# A nanobody against a Capsicum PLAT domain-containing protein

The starting design is a 126-residue nanobody that lays its CDR3 loop along a strand of its target, a PLAT domain-containing protein from Capsicum. All structures and binding outcomes here are computer predictions, not measurements.

Target: MGVAQVNQFWFHLMFILLSASISSISGDETNNCIYTAYVRTGPFDEDATDSKITLTLYDASGHGIRINNLVTWGGLMGKGYNYFERENLDMFSGKGPCLNGTICKMVLASDGTGRNHEWFCNYVEVTSTGAHKRCSQQLFTVDQWLSTNRSPYQLSATRNNCRRMSDEQQPLYDSESNHVVDVI

Starting design: EVQLQASGGGLVQAGGSLRLSCAASGRTSRLYITAWFRQAPGKEREFVTAISLNDGTTSYTDSVKGRFTISRDNAKNTVYLEMNSLKPEDTAVYYCATTRFYYFDLSTDEEDYDYWGQGTQVTVSS

Predicted complex (target, then binder):
Amino acid sequence: MGVAQVNQFWFHLMFILLSASISSISGDETNNCIYTAYVRTGPFDEDATDSKITLTLYDASGHGIRINNLVTWGGLMGKGYNYFERENLDMFSGKGPCLNGTICKMVLASDGTGRNHEWFCNYVEVTSTGAHKRCSQQLFTVDQWLSTNRSPYQLSATRNNCRRMSDEQQPLYDSESNHVVDVI
Amino acid sequence: EVQLQASGGGLVQAGGSLRLSCAASGRTSRLYITAWFRQAPGKEREFVTAISLNDGTTSYTDSVKGRFTISRDNAKNTVYLEMNSLKPEDTAVYYCATTRFYYFDLSTDEEDYDYWGQGTQVTVSS
Repeated sequence: MGVAQVNQFWFHLMFILLSASISSISGDETNNCIYTAYVRTGPFDEDATDSKITLTLYDASGHGIRINNLVTWGGLMGKGYNYFERENLDMFSGKGPCLNGTICKMVLASDGTGRNHEWFCNYVEVTSTGAHKRCSQQLFTVDQWLSTNRSPYQLSATRNNCRRMSDEQQPLYDSESNHVVDVI
Repeated sequence: EVQLQASGGGLVQAGGSLRLSCAASGRTSRLYITAWFRQAPGKEREFVTAISLNDGTTSYTDSVKGRFTISRDNAKNTVYLEMNSLKPEDTAVYYCATTRFYYFDLSTDEEDYDYWGQGTQVTVSS
């Protein structure tokens, strides 16, 4: 009788300890999103770069994320691949915290280093998605040299659509839907 | 607003250990990175270590790798710095700082940090 009760007691203790351990192993419940940047390099001679490219993204509240090096952060091509070559469309993807608002501002910057240190960027398109979230997509037209030797002689480009999005409460979808119907 | 309270400093012999705490209070819901900086007498403040509150990713300056460990307890809004194998060169005021902006490289630049604690003195005697 006493031996059986001692075994039952140890069994309950092991179960309690196991339950506590399971509770303490609760995973990372942080709200994470997958960000993907599509970056088009221009068609010009010598517009490719070996420089470090930084992309900073903001929502309307001024919160955001900074990717200090697109290639090391999210480059998925094999060793030795040349990102930002003439006419490339490069894709960079990684995980990060979700922003509460829609991405509406971008700063794109080059550190101006390397043998090929002048770059012409046509555009950056950013998508983001996460669990139970709609896919967000934003295109930033750049059409600019990032260079100290070519106009506008800036190593960075800022594109800010936040004021426009804040001022325009009416979705463009309604306008385009009506326009398409009228044409047909 | 956000307030940070750094604590756990003190006097310790070389080779000893200390645990620092950085407790955040106020509007803490969108803090992304907490870092420790330190300032020795007559020197500029320097980066020591950082942790992402989002996923626990860490970064360390070379002089503390293998000796210091940063950790987080998000339920308590607290970040810890375990300092082991302390050297006299570790003597400094230690500051914690945090951001509302996420830097994938866990920025070592103090200008990127939005909120700062008052600091706690660590003294390592030989």

Numbering runs sequentially along each chain, not by an antibody scheme, and residues are the binder's unless marked as the target's. Y102 and F104 form backbone hydrogen bonds with the target's G64–R66 stretch, and D112 makes a salt bridge to target R66. CDR1 and CDR2 meet the surface around target P97. Each variant is built on, and compared with, the running best, initially this design.

## CDR1 and CDR2

Problem 1. S52 in CDR2 has no steady target contact. What does S52N do?

Solution. The variant is expected to be a much weaker binder, with no reliable pose. Contacts do not explain this; asparagine may be too large to fit within the loop.

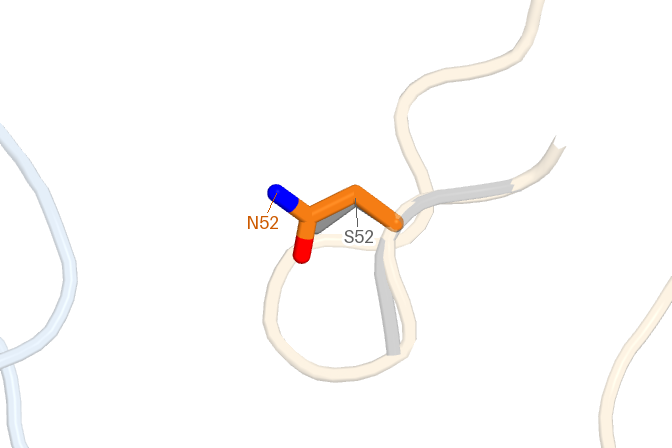
S52N on the earlier pose, with no target residue near enough to draw; close-ups show old side chains gray, new ones orange and target residues blue. In every panel, a dashed line is a polar contact in that particular model; the text goes by what most predictions agree on, which may be fewer bonds.

Problem 2. R30 forms a salt bridge with target D59 and contacts target H63 and N100. Y32 rests on target P97, and D105 in CDR3 hydrogen-bonds to target N68. How do R30K, Y32E and D105Y fare together?

Solution. The modelled interface deteriorates sharply, and the pose becomes uncertain. Glutamate may be a poor partner for proline's nonpolar ring, though any of the three mutations could be responsible.

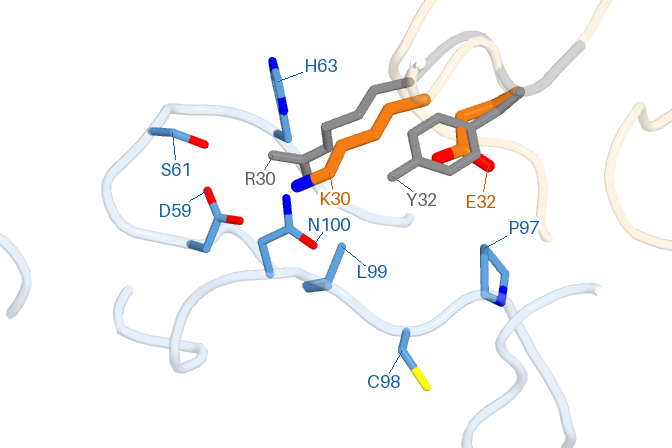
R30K and Y32E on the earlier pose, near target D59, H63, P97 and N100.

Problem 3. What if R30Y and Y32T replace those same CDR1 partners of target D59 and P97?

Solution. The pair is predicted to be severely damaging and yields no dependable pose. Tyrosine cannot form the salt bridge, and threonine probably covers less of the proline.

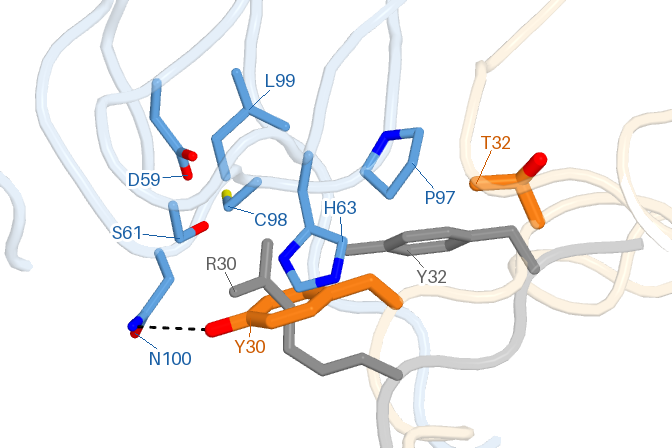
R30Y and Y32T near target D59, H63 and P97.

## CDR3 and its neighbours along the target strand

Problem 4. F101 spreads across target T56, Y58 and H63–R66, while F104 sits among target I65, I67, W73, K95 and G96. What follows from F101Q with F104I?

Solution. Predicted binding falls steeply, leaving no trustworthy pose. Both rings go at once, so lost hydrophobic packing at either site is a plausible cause.

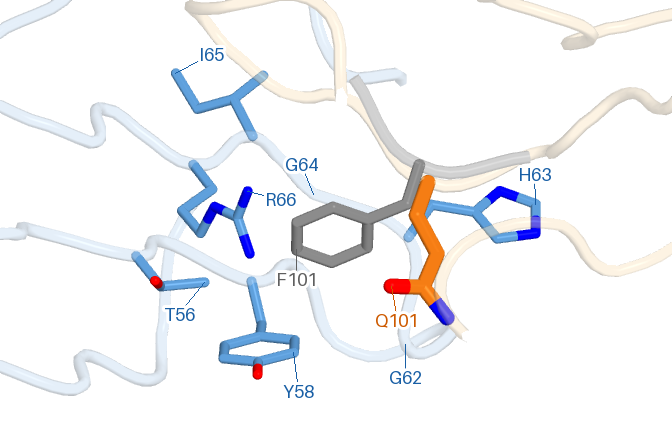
F101Q on the earlier pose, beside target T56, Y58 and G62–R66.

Problem 5. R100 grazes target H63, S107 grazes target R66, and D105 bonds to target N68. What is the effect of R100L, D105V and S107G?

Solution. A far weaker binder is expected, and its placement is unclear. Valine cannot keep the side-chain hydrogen bond, and glycine may loosen the loop, but their effects are not separated.

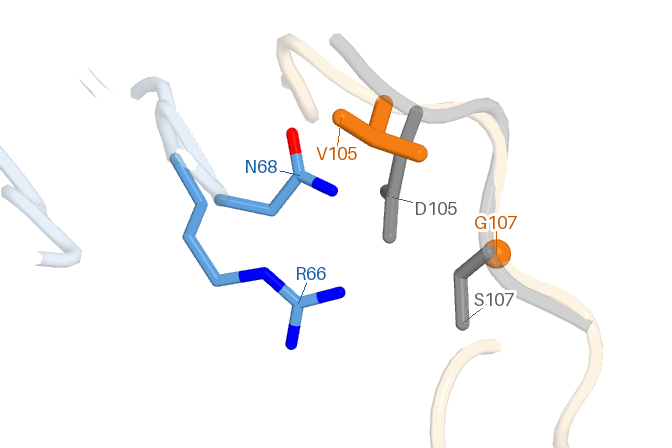
D105V and S107G on the earlier pose, near target R66 and N68.

Problem 6. N54 in CDR2 touches target T30 and P97 and hydrogen-bonds to target N32. F104 lies against target W73, and D105 against target N68. How does the combination N54T, F104Q and D105Y do?

Solution. It is predicted to be highly damaging, with no convincing pose. A polar glutamine in the largely hydrophobic pocket is one suspect among three.

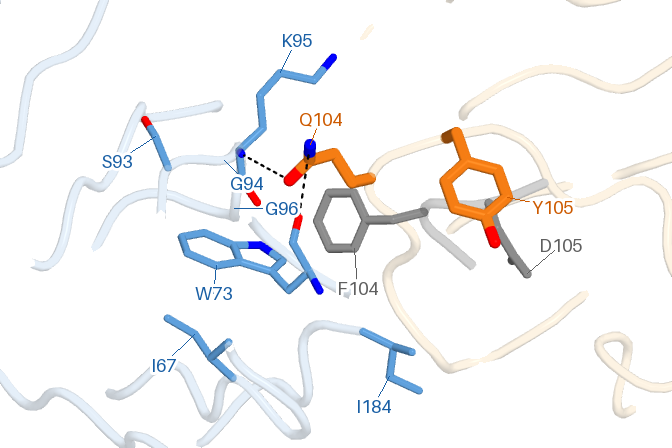
F104Q and D105Y, with target I67, W73, K95 and G96.

Problem 7. Y32 contacts target P97, and F101 covers the patch around target Y58. What happens with Y32F and F101V?

Solution. The modelled interface improves, and both mutations enter the running best. F32 reaches target L99 as well as P97, while V101 keeps target Y58, G64 and I65. R100 gains a backbone hydrogen bond with target G64. R30 trades its bonds to target D59 and H63 for one to the backbone of target C98, and D105 loses its hydrogen bond to target N68. Phenylalanine may suit the nonpolar patch and valine the strand pairing, but neither is tested alone.

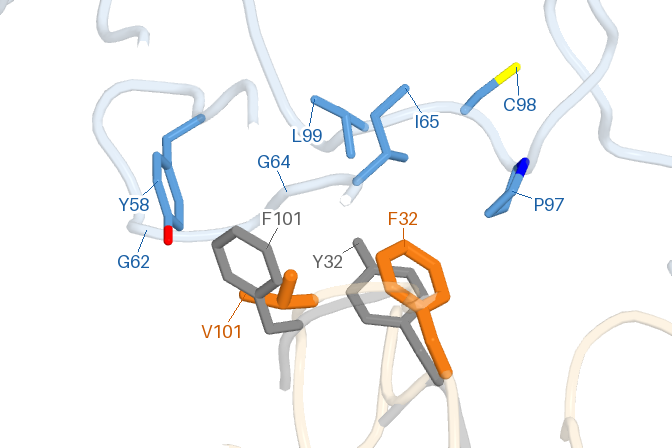
F101V and Y32F, with target Y58, G64, I65, P97 and L99.

Problem 8. N54 still contacts target N32 and P97, and F104 occupies the pocket by target W73. What do N54K and F104D bring?

Solution. The variant is expected to bind far more weakly and has no reliable pose. Burying aspartate against isoleucines and tryptophan is probably costly, though the lysine may also contribute.

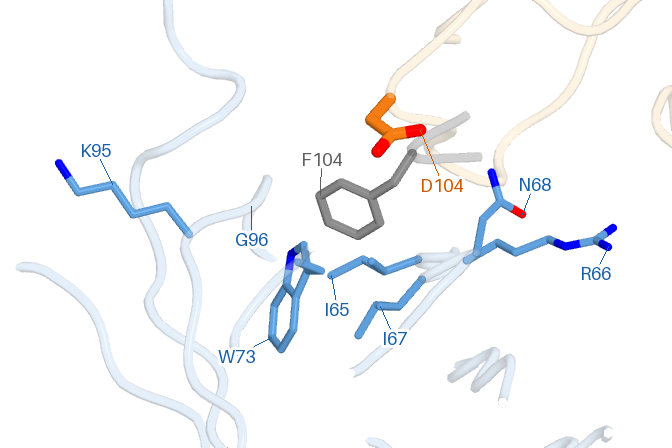
F104D, with target I65, I67, W73 and K95.

Problem 9. Y103 packs against target R66, next to F104 in its pocket. How do Y103W and F104N fare?

Solution. The modelled interface deteriorates greatly. W103 still meets target R66. N104 keeps the backbone pairing, touches target I67 and W73 and bonds to the backbone of target N68, but loses target I65, K95 and G96. F32 also leaves target L99. An underfilled pocket seems the likeliest reason.

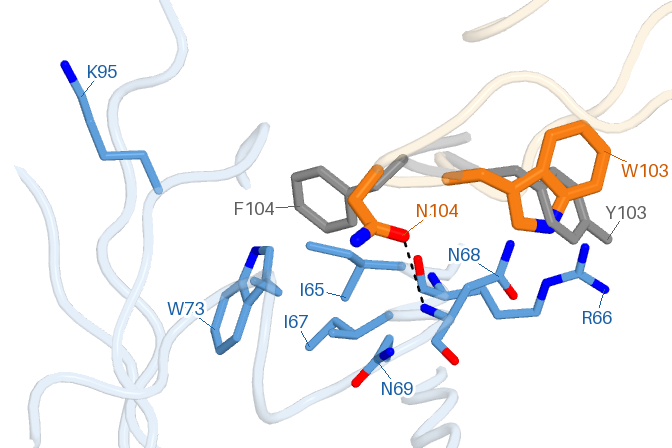
F104N and Y103W, with target R66, I67, N68 and W73.

Problem 10. Y102 pairs with the backbone of target G64 and R66 and leans on target I65 and P97. What does removing its hydroxyl through Y102F do?

Solution. This is predicted to be damaging. F102 retains those contacts, although V101 loses target I65. The contacts say little about why the hydroxyl matters.

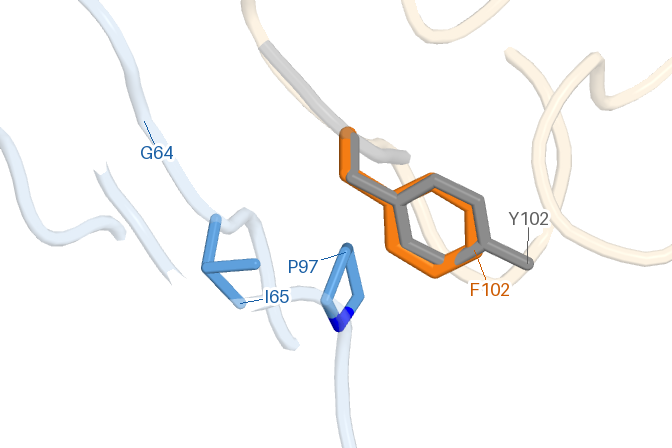
Y102F beside target G64, I65 and P97.

Problem 11. Y102 and F104 both touch target I65, whereas E111 has no steady target contact. What comes of Y102F, F104Y and E111D?

Solution. A weaker binder is expected. F102 keeps its contacts, and D111 makes no steady ones. Y104 hydrogen-bonds to target W73 and the K95 backbone but loses target R66, I67 and G96. F32 leaves target L99, and D105 leaves target N68. Both Y102F and the broken backbone pairing at 104 may contribute.

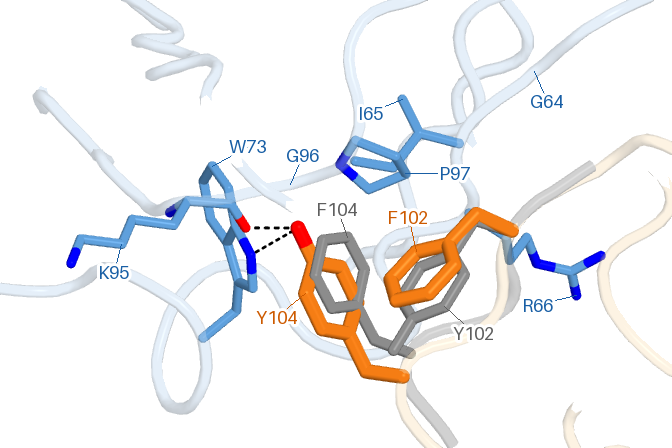
F104Y and Y102F, with target I65, R66, W73, K95 and P97.

Problem 12. F104 fills the pocket and pairs with the backbone of target R66. What does F104Y do alone?

Solution. The modelled interface deteriorates, and the pose shifts. Y104 again bonds to target W73 and K95 while losing target R66, I67 and G96. V101 gains target R66 and Y102 gains target T30, but F32 and D105 lose target L99 and N68, respectively. In this design, accommodating the hydroxyl seems to pull the residue off the strand.

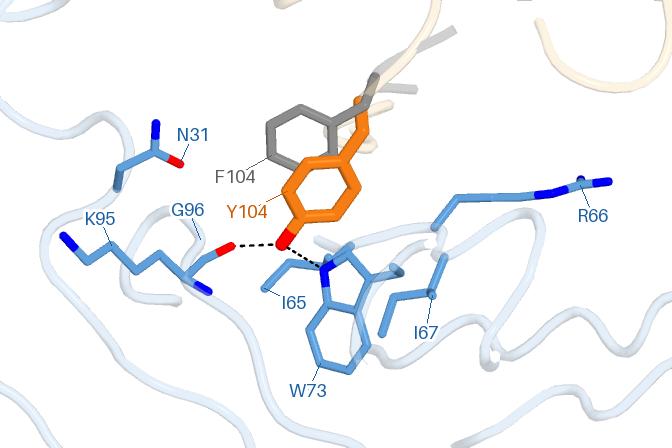
F104Y, with the old binder laid onto the new pose, near target I65, R66, W73 and K95.

## The interface rim and the loop core

Problem 13. S52 still makes no steady contact with the target. What about S52A?

Solution. It is predicted to be advantageous and joins the running best. A52 makes no steady contact either, while R30 swaps its hydrogen bond to target C98 for a backbone-mediated one to target H63. The effect is presumably indirect: given the asparagine result, a small nonpolar residue may seat the loops better.

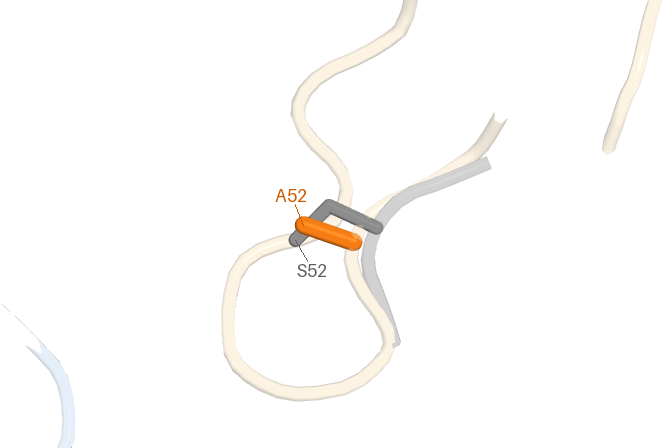
S52A, with no target residue close enough to draw.

Problem 14. F104 sits by target W73 and pairs with target R66; neither E111 nor D114 has a steady target contact. How do F104Y, E111D and D114K fare?

Solution. The variant is expected to be a stronger binder, and all three mutations are carried forward. Y104 now bonds to the backbone of target K95 while keeping the pocket contacts and strand pairing. D111 and K114 have no steady contacts, and R30 gains target L99 but loses its hydrogen bond to target H63. Since F104Y alone was unfavorable earlier, A52, K114 or the combination with D111 may help the loop accommodate tyrosine.

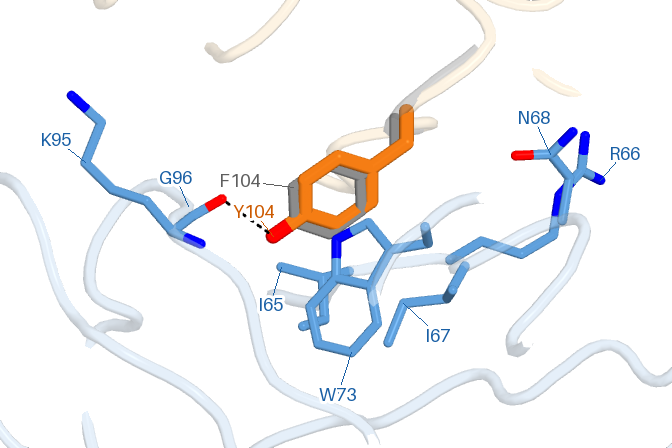
F104Y among target I65, R66, I67, W73, K95 and G96.

Problem 15. R30 lies against target H63, L99 and N100, V101 touches target G64 and I65, and K114 has no steady partner. What results from R30N, V101R and K114D?

Solution. The set is predicted to be very damaging, and no clear pose emerges. Arginine at 101 could clash or be repelled by target R66, although shortening residue 30 or reversing the charge at 114 may also matter.

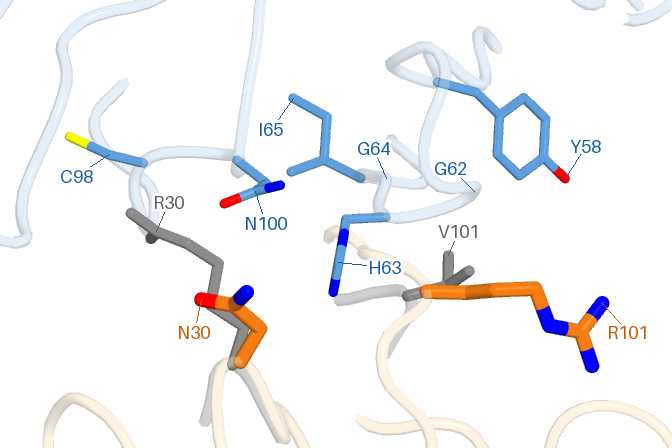
R30N and V101R on the earlier pose, near target Y58, H63, I65 and N100.

Problem 16. V101 and Y104 both pack against target I65, with Y104 filling the pocket. What do V101Q and Y104Q do?

Solution. The modelled interface deteriorates drastically as the pose moves. Q101 has no steady contact, and Q104 touches only target W73. R30 stops packing against target N100, and D105 loses the salt bridge it makes to target R66 in the running best. Polar amides appear to be poor substitutes on this hydrophobic surface.

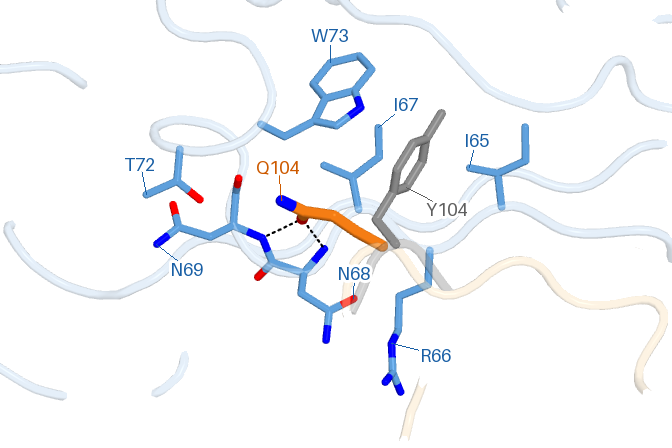
Y104Q, with target I65, R66, I67 and W73.

Problem 17. R30 spans target H63, L99 and N100, R100 touches target H63 and pairs with target G64, and V101 meets target G64 and I65. How do R30S, R100N and V101F fare?

Solution. The variant is expected to be a weaker binder. F101 regains its broad patch, and Y104 adds a bond to the backbone of target G96. S30 keeps only a hydrogen bond to target N100, while the binder's N100 bonds to target H63 but lacks the G64 pairing. These losses may outweigh the extra aromatic packing.

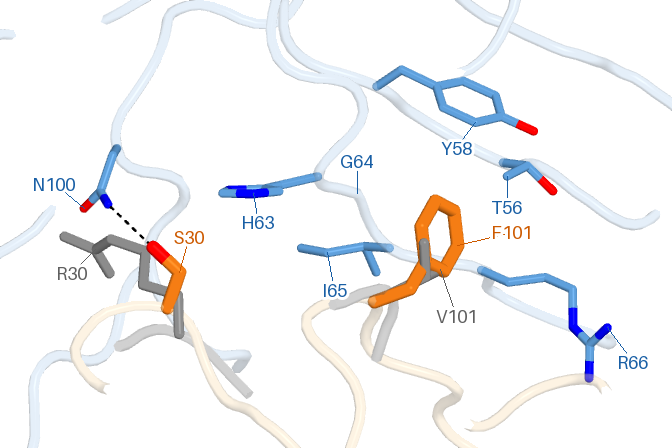
V101F and R30S, with target T56, Y58, H63, R66 and N100.

## What the target wants

The best design overall is variant 14, which carries Y32F, S52A, F101V, F104Y, E111D and D114K. It is predicted to bind far better than the start, with a confidently modelled interface.

Final design: EVQLQASGGGLVQAGGSLRLSCAASGRTSRLFITAWFRQAPGKEREFVTAIALNDGTTSYTDSVKGRFTISRDNAKNTVYLEMNSLKPEDTAVYYCATTRVYYYDLSTDEDDYKYWGQGTQVTVSS

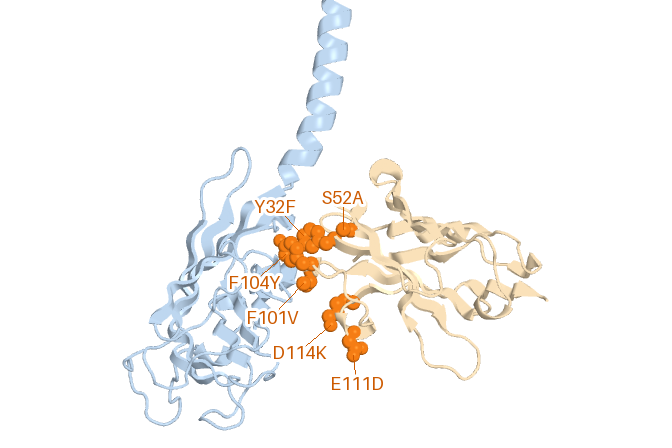
The final complex, with the target pale blue, the binder pale orange and side chains that differ from the start as orange spheres.

The predictions favor a CDR3 that pairs its backbone with target G64 and R66 through positions 100, 102 and 104. Position 104 appears to need an aromatic ring in the pocket by target I65, I67 and W73: phenylalanine fits, and tyrosine is favored only in a design that preserves the strand pairing. Tyrosine is preferred to phenylalanine at 102, and a hydrophobic residue such as valine suits 101. Y103, D105 and D112 surround target R66 with a ring and negative charges.

Outside CDR3, the models favor an aromatic residue at 32 over target P97 and L99, a long arginine at 30, and a small alanine at 52. They argue against asparagine at 52, polar or charged replacements at 101, and nonaromatic residues at 104. Most of these mutations are tested in groups, so only the evidence on S52N, S52A, Y102F and the context dependence of F104Y includes single changes.